Designing an antibody Fv against a bacterial thioredoxin family protein

Our target was a thioredoxin family protein from bacteria, possibly a single domain of it, with this sequence: MSELSLNTLEELDEVLKQDKGVLLYFSTPQCNVCKVLRPKLMQLFEEHYPEIKRYYIDTTTAVELSAQHSVFTVPTILLFLDGKEFVRKSRNFSPAELISEIRRPWEIMHS

The site combined the C-terminal helix with neighbouring strands and loops. The binder was an antibody Fv, and it started as: VH: EVQLLESGGGLVQPGGSLRLSCAASGFTISNQLMAWVRQAPGKGLEWVSLLFLIVDRAYYADSVKGRFTISRDNSKNTLFLQMNRLRVEDTAVYFCVRDDWDPDEFDFLWGRGTLVTVSS VL: DIQMTQSPSTLSASVGDRVTMTCRASQTVYDNLAWYQQKPGKAPKLLIYQASKLQSGIPSRFSGSGSGTEFTLTISSLQPDDVATYYCQQYARRYTFGLGTKVEIK

Computed backbone of the complex, before any changes:
Amino acid sequence: MSELSLNTLEELDEVLKQDKGVLLYFSTPQCNVCKVLRPKLMQLFEEHYPEIKRYYIDTTTAVELSAQHSVFTVPTILLFLDGKEFVRKSRNFSPAELISEIRRPWEIMHS
Amino acid sequence: EVQLLESGGGLVQPGGSLRLSCAASGFTISNQLMAWVRQAPGKGLEWVSLLFLIVDRAYYADSVKGRFTISRDNSKNTLFLQMNRLRVEDTAVYFCVRDDWDPDEFDFLWGRGTLVTVSS
Amino acid sequence: DIQMTQSPSTLSASVGDRVTMTCRASQTVYDNLAWYQQKPGKAPKLLIYQASKLQSGIPSRFSGSGSGTEFTLTISSLQPDDVATYYCQQYARRYTFGLGTKVEIK
Repeated sequence: MSELSLNTLEELDEVLKQDKGVLLYFSTPQCNVCKVLRPKLMQLFEEHYPEIKRYYIDTTTAVELSAQHSVFTVPTILLFLDGKEFVRKSRNFSPAELISEIRRPWEIMHS
Repeated sequence: EVQLLESGGGLVQPGGSLRLSCAASGFTISNQLMAWVRQAPGKGLEWVSLLFLIVDRAYYADSVKGRFTISRDNSKNTLFLQMNRLRVEDTAVYFCVRDDWDPDEFDFLWGRGTLVTVSS
Repeated sequence: DIQMTQSPSTLSASVGDRVTMTCRASQTVYDNLAWYQQKPGKAPKLLIYQASKLQSGIPSRFSGSGSGTEFTLTISSLQPDDVATYYCQQYARRYTFGLGTKVEIK
């Protein structure tokens, strides 16, 4: 499953109510680090957590959504499980360590 | 002096009810996973119920589902297990467990246990 | 759910012997595996967590190894104080405990 885009708080509220897991990837078109990290992160999530919906957020256009979630730098990820923020990572983080970190809460909540 | 102290065990007839308490001291019950684990006399360990506090969600073993309810009272820093329609096979020592599920600060803290005897 | 098979059920050895016991999971539990020591009338005492990490205050003669589905607890030199029942626990999904390995001294 490929990632989709979100632009508004209303769209985000809707997906958070509907889905067990939601990953938000905050980026800009000009962020070179984001462009390198994004495909690696999306591939790992597809492999390990296909049920977690993944959304791209352009902070230059989704300004209110980004501000309301206190996202001030890119790349930033937010992971929600059952509508609750569990993980927040900014700038430089290991995708492999992130995959490991969320295994236990995911399994506790959905098994 | 971080500890968990269970209370409320005792002798009860089949069909009866008991409420177990687990008082936490030296830390505040907050975002941990809190659990009840039991051990029948001379037997192994069996999880009974889990409360995942960050999402306020309770989970139950099939053998107790519909009869037992896990809950907490933040003002008393205390976890509870309400046990209804007790059966002889519920006889066990019941342990309260704190599970710091975060891999960076992982720990399991066990209470001393409280004995529940279900007998006619 | 995840089944934990622990063996042997009973183990008899002499003081100073190297003692090994195993735990097998029906599906991967990654490294989310703990080992406990339990003496009669006491709560379980955590020895090993994350398959191989020694809990603070536990003697270094205890060690754990393995990952995925196969795990081993080793006591390098058995002491009289080590007479107990040992349980493995997966905590990757809920909790499942092995049935225990009872360690006795000959």

Numbering runs sequentially along each chain, not by an antibody scheme. I will mark binder residues VH or VL, so any residue without a chain label is the target's. Nothing was assayed: the structures and all effects on binding were predicted by a model.

At the site, Phe86, Pro105, Ile108 and Met109 formed a hydrophobic patch, bordered by charged residues including Asp82, Arg103, Arg104 and Glu107. VH covered the patch, largely through CDR-H2, while VL lay along the helix.

Given VH Tyr59Ala and VL Tyr91Gln, the first variant was expected to fall far short of the starting design in binding the target. VH Tyr59 had rested against Ile108 and Met109, while VL Tyr91 had lain against Arg104 and made a backbone hydrogen bond to it. Without the two rings, the Fv could not be placed reliably. Lost packing was a plausible cause, though neither substitution could be singled out.

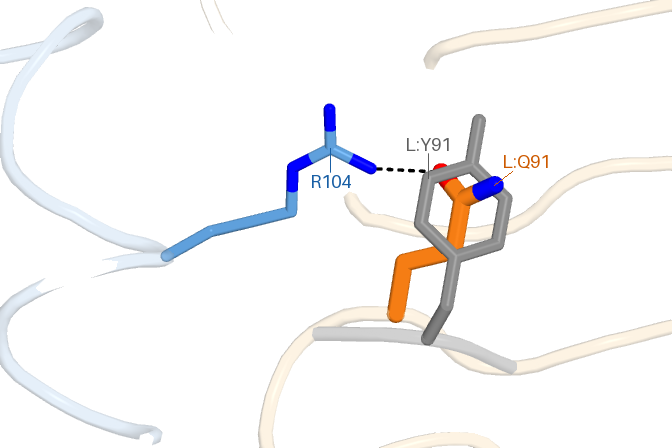
VL Tyr91Gln is shown beside Arg104, with the old side chain gray, the new one orange and the target residue blue. Only one of the repeated predictions is pictured each time, with dashes for its possible hydrogen bonds; the discussion ignores those that don't recur across predictions.

VH Phe52Trp with VH Asp99Asn was predicted to render the binder far less potent than the starting design. VH Phe52 had touched Phe86, Pro105, Ile108 and Met109, and VH Asp99 had formed a salt bridge with Arg104. No dependable complex emerged. The larger ring may have crowded the patch, the neutral amide may have cost an important attraction, or both.

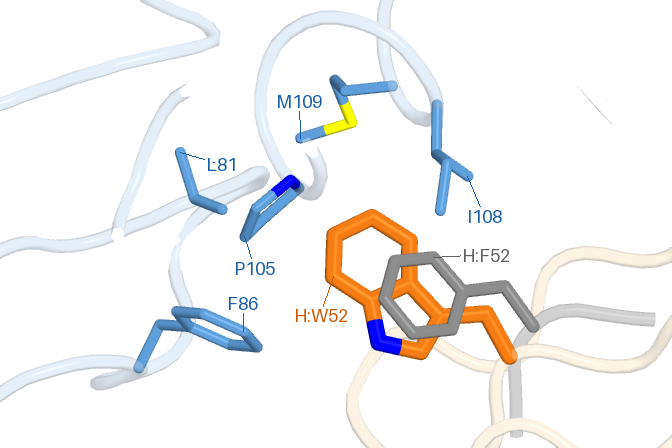
VH Phe52Trp is shown with Leu81, Phe86, Pro105, Ile108 and Met109.

What VH Tyr59Val produced on its own was much weaker predicted binding than the starting design's. Where tyrosine had reached Ile108 and Met109, valine left the whole docking uncertain. In this background, the Fv apparently depended on the large ring to cover that end of the patch.

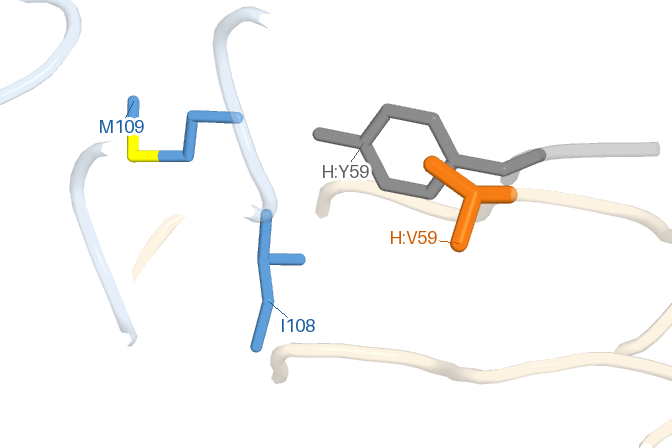
VH Tyr59Val is shown with Ile108 and Met109.

Versus the starting design, the variant with VH Leu33Phe and VL Arg93Gly was predicted to be the stronger binder, and it became the best design so far. VH Leu33 had touched only Ile108, whereas phenylalanine also reached Arg104 and Pro105. VL Arg93 had lain against Glu107 and Ser111, with a salt bridge to the glutamate; glycine merely grazed Glu107 and Ile108.

The neighbours adjusted too. VH Leu50 met Ile108, and VH Phe52 and VH Val55 met Leu81, while VH Val55 lost Met109 and VH Trp101 lost Pro105. Broader aromatic cover of the helix may have outweighed the lost salt bridge, but the credit belonged to the pair.

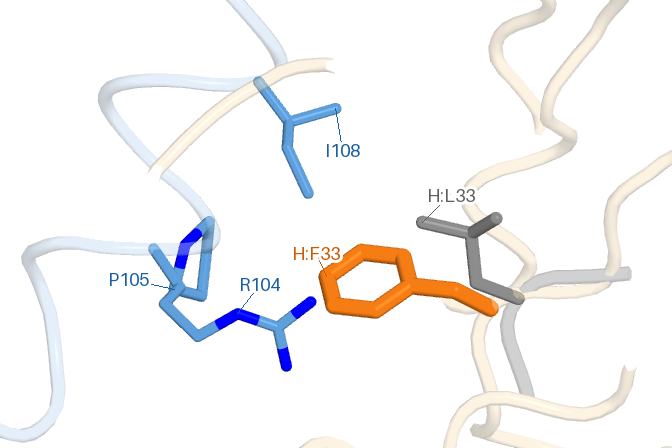
VH Leu33Phe is shown with Arg104, Pro105 and Ile108.

The VH Val55Thr variant was set against that new design, and its computed binding was superior, so threonine was carried forward. Both side chains sat against Leu81, Asp82 and Lys84, and elsewhere VH Phe52 lost Met109, so the contacts did not explain the gain. Threonine is shaped like valine but carries a hydroxyl, which perhaps suited this charged rim better.

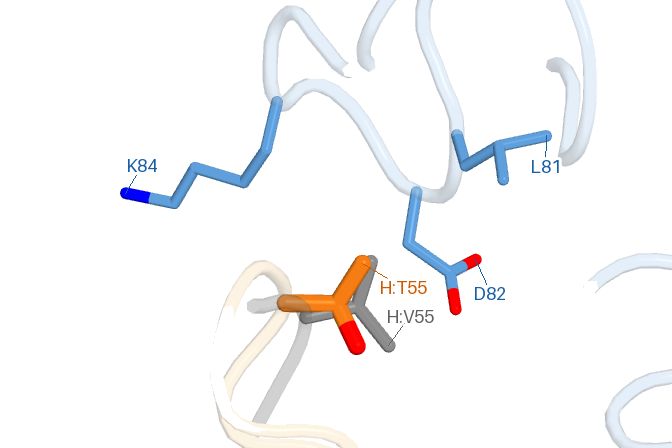
VH Val55Thr is shown with Leu81, Asp82 and Lys84.

In the VL Arg94Tyr variant, the modelled bond with the target was much weaker than in the best design so far. This CDR-L3 arginine had lain against Ile108 and Ser111, hydrogen bonding to their backbone. Tyrosine still touched and bonded to both, and VH Phe52 regained Met109, but VL Tyr30 lost its hydrogen bond to Arg103, VL Asn32 left Arg104 and VH Thr55 left Lys84. A helix's C-terminal end generally favors positive charge, which may be what tyrosine lacked.

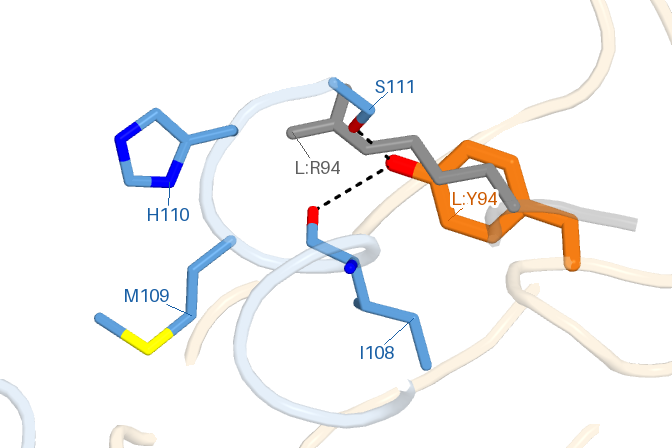
VL Arg94Tyr is shown with Ile108, Met109, His110 and Ser111.

Given VH Arg57His, the variant was expected to fall short of the best design so far in binding. Histidine kept arginine's contact with Asp82 and even added a hydrogen bond, but VH Phe52 lost Leu81 and VL Tyr30 lost its bond to Arg103. A mostly neutral histidine was probably a poorer partner for the aspartate than a full positive charge.

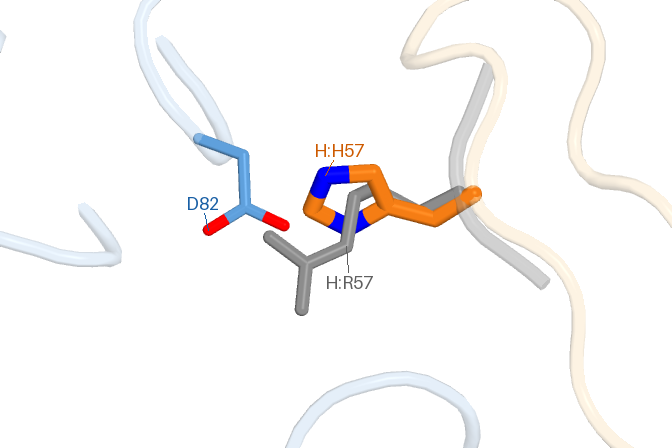
VH Arg57His is shown with Asp82.

VH Tyr59Val, tried again, was predicted to render the binder more potent than the best design so far, and it was kept. Tyrosine had touched Ile108 and Met109, and valine touched only Met109. However, VH Phe33 and VH Phe52 both gained Met109, and VH Trp101 recovered Pro105, although VL Arg94 slipped away from Ser111.

Notice that the same substitution had been very costly in the starting design. With the intervening changes in place, the smaller residue may have let the other rings settle onto the patch.

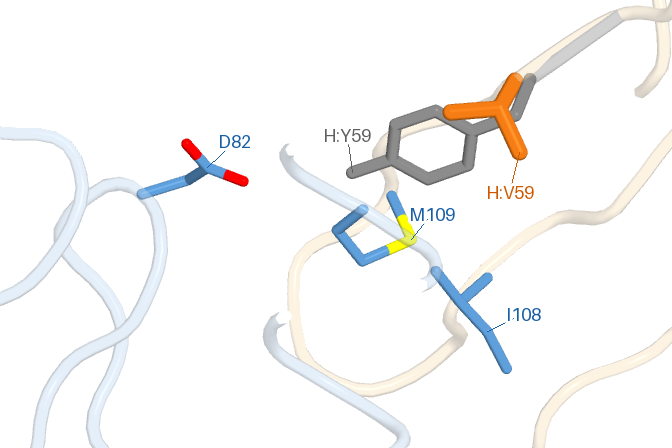
VH Tyr59Val is shown with Asp82, Ile108 and Met109.

What VL Tyr91Glu produced was far weaker predicted binding than in the best design so far. An acid near Arg104 might sound attractive, but no trustworthy arrangement of the complex was found. Tyrosine had offered that arginine a packing surface along with a backbone hydrogen bond, and a charge was apparently no replacement for that fit.

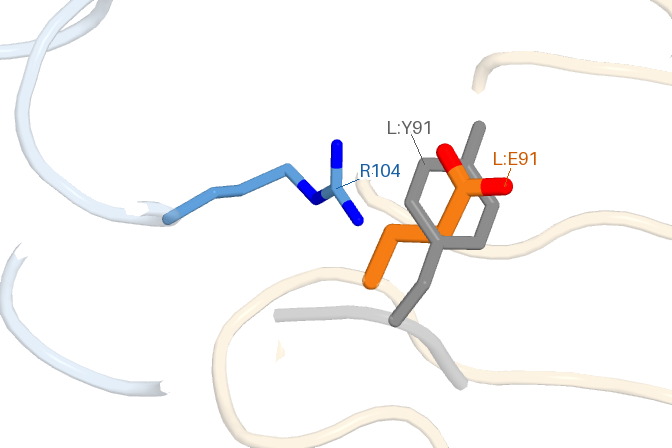
VL Tyr91Glu is shown with Arg104, the variant laid onto the earlier design's pose.

Versus the best design so far, the variant with VL Tyr91Trp and VL Arg94Ile was predicted to be much the weaker binder. Tryptophan preserved the packing and backbone bond with Arg104. Isoleucine still touched Ile108, but had no side-chain donor for the bond to its backbone. VH Arg57 moved from Asp82 to His110, VL Tyr30 lost its bond to Arg103, and VL Asn32 left Arg104. Losing VL Arg94 may have been enough, though the bulkier ring could also have contributed.

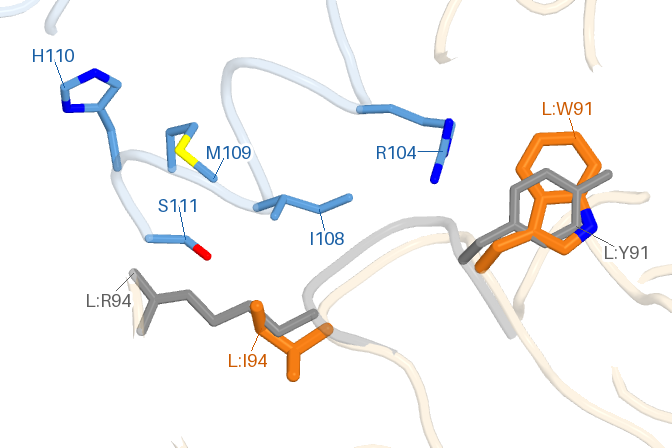
VL Arg94Ile and VL Tyr91Trp are shown with Arg104, Ile108, Met109, His110 and Ser111.

The VH Phe33Gly variant was set against the best design so far, and its computed binding was far inferior. The CDR-H1 ring had covered Pro105, Ile108 and Met109. Glycine made no lasting contact, and the Fv docked differently, suggesting that the ring had helped anchor it on the helix.

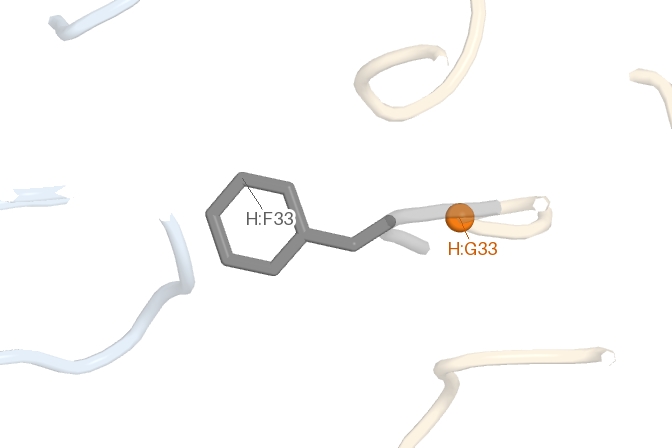
VH Phe33Gly is shown with the old binder laid onto the new pose and no target residue near enough to draw.

In the VH Phe106Leu variant, the modelled bond with the target was about as strong as in the best design so far. Either residue at this CDR-H3 position only brushed Arg104, so there was presumably little to gain or lose. Phenylalanine stayed.

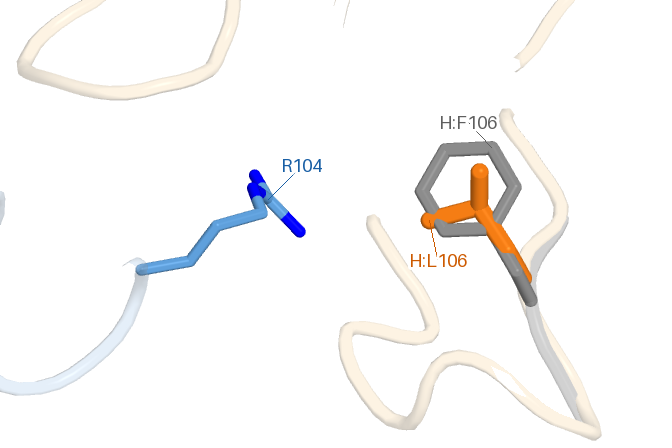
VH Phe106Leu is shown with Arg104.

Given VH Asp99Arg, the variant was expected to bind far less well than the best design so far. The substitution removed the acid that had paired with Arg104, and the Fv had no convincing placement. It likely replaced attraction with repulsion, while adding bulk as well.

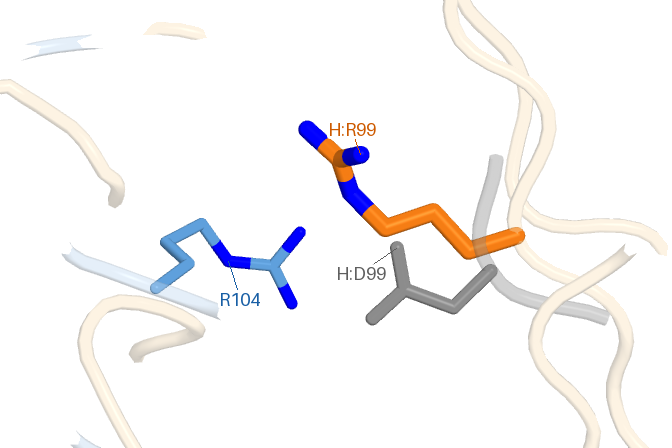
VH Asp99Arg is shown with Arg104, the variant laid onto the earlier design's pose.

VH Phe52Asp with VH Asp102Ser was predicted to leave the binder far less potent than the best design so far. VH Phe52 had nestled against Leu81, Phe86 and Met109; aspartate held no steady contact, and the Fv sat differently. VH Asp102 had been near the like-charged Glu101, whereas serine made a backbone hydrogen bond to the target's Asn92. Any relief of repulsion was probably overwhelmed by offering a charge to a hydrophobic patch, though the two were not tested separately.

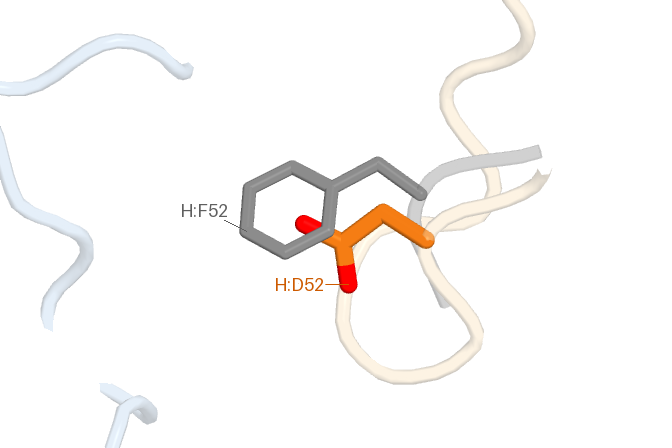
VH Phe52Asp is shown with the old binder laid onto the new pose and no target residue near enough to draw.

What VL Gly93Tyr and VL Tyr95Val produced together was much weaker predicted binding than in the best design so far. VL Gly93 had only skimmed Glu107 and Ile108, and VL Tyr95 had scarcely met Arg104, yet the variant could not be docked with confidence. Such faint contacts did not explain the loss; the shape of CDR-L3 may have changed.

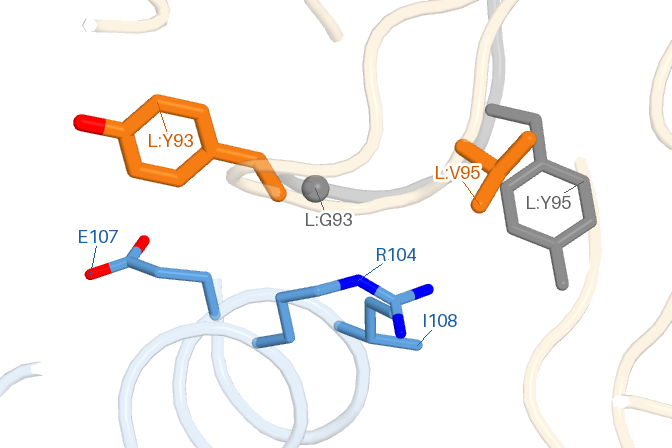
VL Gly93Tyr and VL Tyr95Val are shown with Arg104, Glu107 and Ile108, the variant laid onto the earlier design's pose.

Versus the best design so far, the variant with VH Pro103Lys and VL Arg94His was expected to be by far the weaker binder. Proline had rested against Glu101, which lysine hardly reached despite its opposite charge. Histidine kept the packing and backbone bond with Ile108, while VH Arg57 gained His110 and VL Tyr30 lost its bond to Arg103. The cost could have come from losing proline's rigidity, arginine's charge, or both.

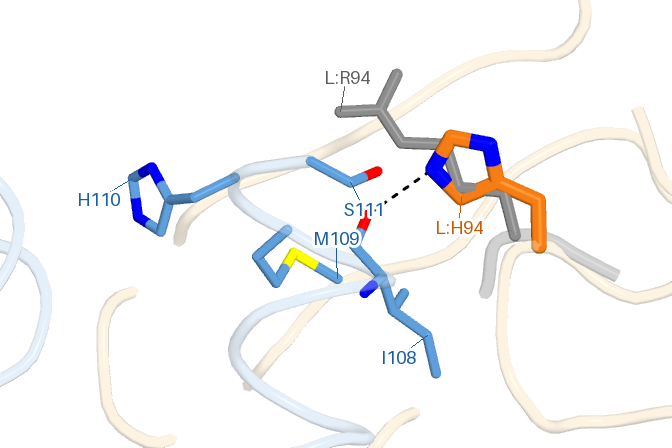
VL Arg94His is shown with Ile108, Met109, His110 and Ser111.

The best design overall therefore carried VH Leu33Phe, VH Val55Thr, VH Tyr59Val and VL Arg93Gly. It was predicted to bind far better than the start, through a confidently modelled interface, and its sequence was: VH: EVQLLESGGGLVQPGGSLRLSCAASGFTISNQFMAWVRQAPGKGLEWVSLLFLITDRAVYADSVKGRFTISRDNSKNTLFLQMNRLRVEDTAVYFCVRDDWDPDEFDFLWGRGTLVTVSS VL: DIQMTQSPSTLSASVGDRVTMTCRASQTVYDNLAWYQQKPGKAPKLLIYQASKLQSGIPSRFSGSGSGTEFTLTISSLQPDDVATYYCQQYAGRYTFGLGTKVEIK

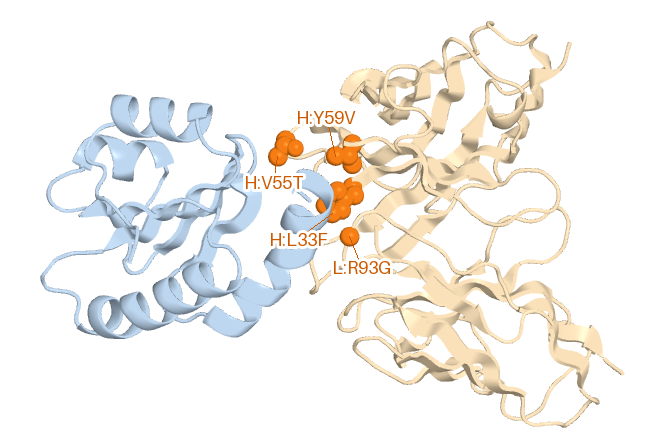
The whole final complex is shown with the target pale blue, the binder pale orange and the side chains that differ from the start as orange spheres.

So what did this target want from a binder? The predictions favored aromatic cover of its hydrophobic patch by VH Phe33, VH Phe52 and VH Trp101, supported by VH Leu50 and VH Ile54. A small valine at VH position 59 was favored only once the other retained substitutions were present.

Around the rim, they favored the small, polar VH Thr55 beside Lys84, the positive VH Arg57 beside Asp82, and both the acidic VH Asp99 and the aromatic VL Tyr91 at Arg104. VL Arg94 held the helix end, and VL Tyr30 made a hydrogen bond to Arg103 that several poorer variants lost. The predictions argued against stripping the ring from VH position 33, putting acids in place of interface rings, reversing the charge facing Arg104, and replacing VL Arg94, even with a residue that seemed to keep its contacts.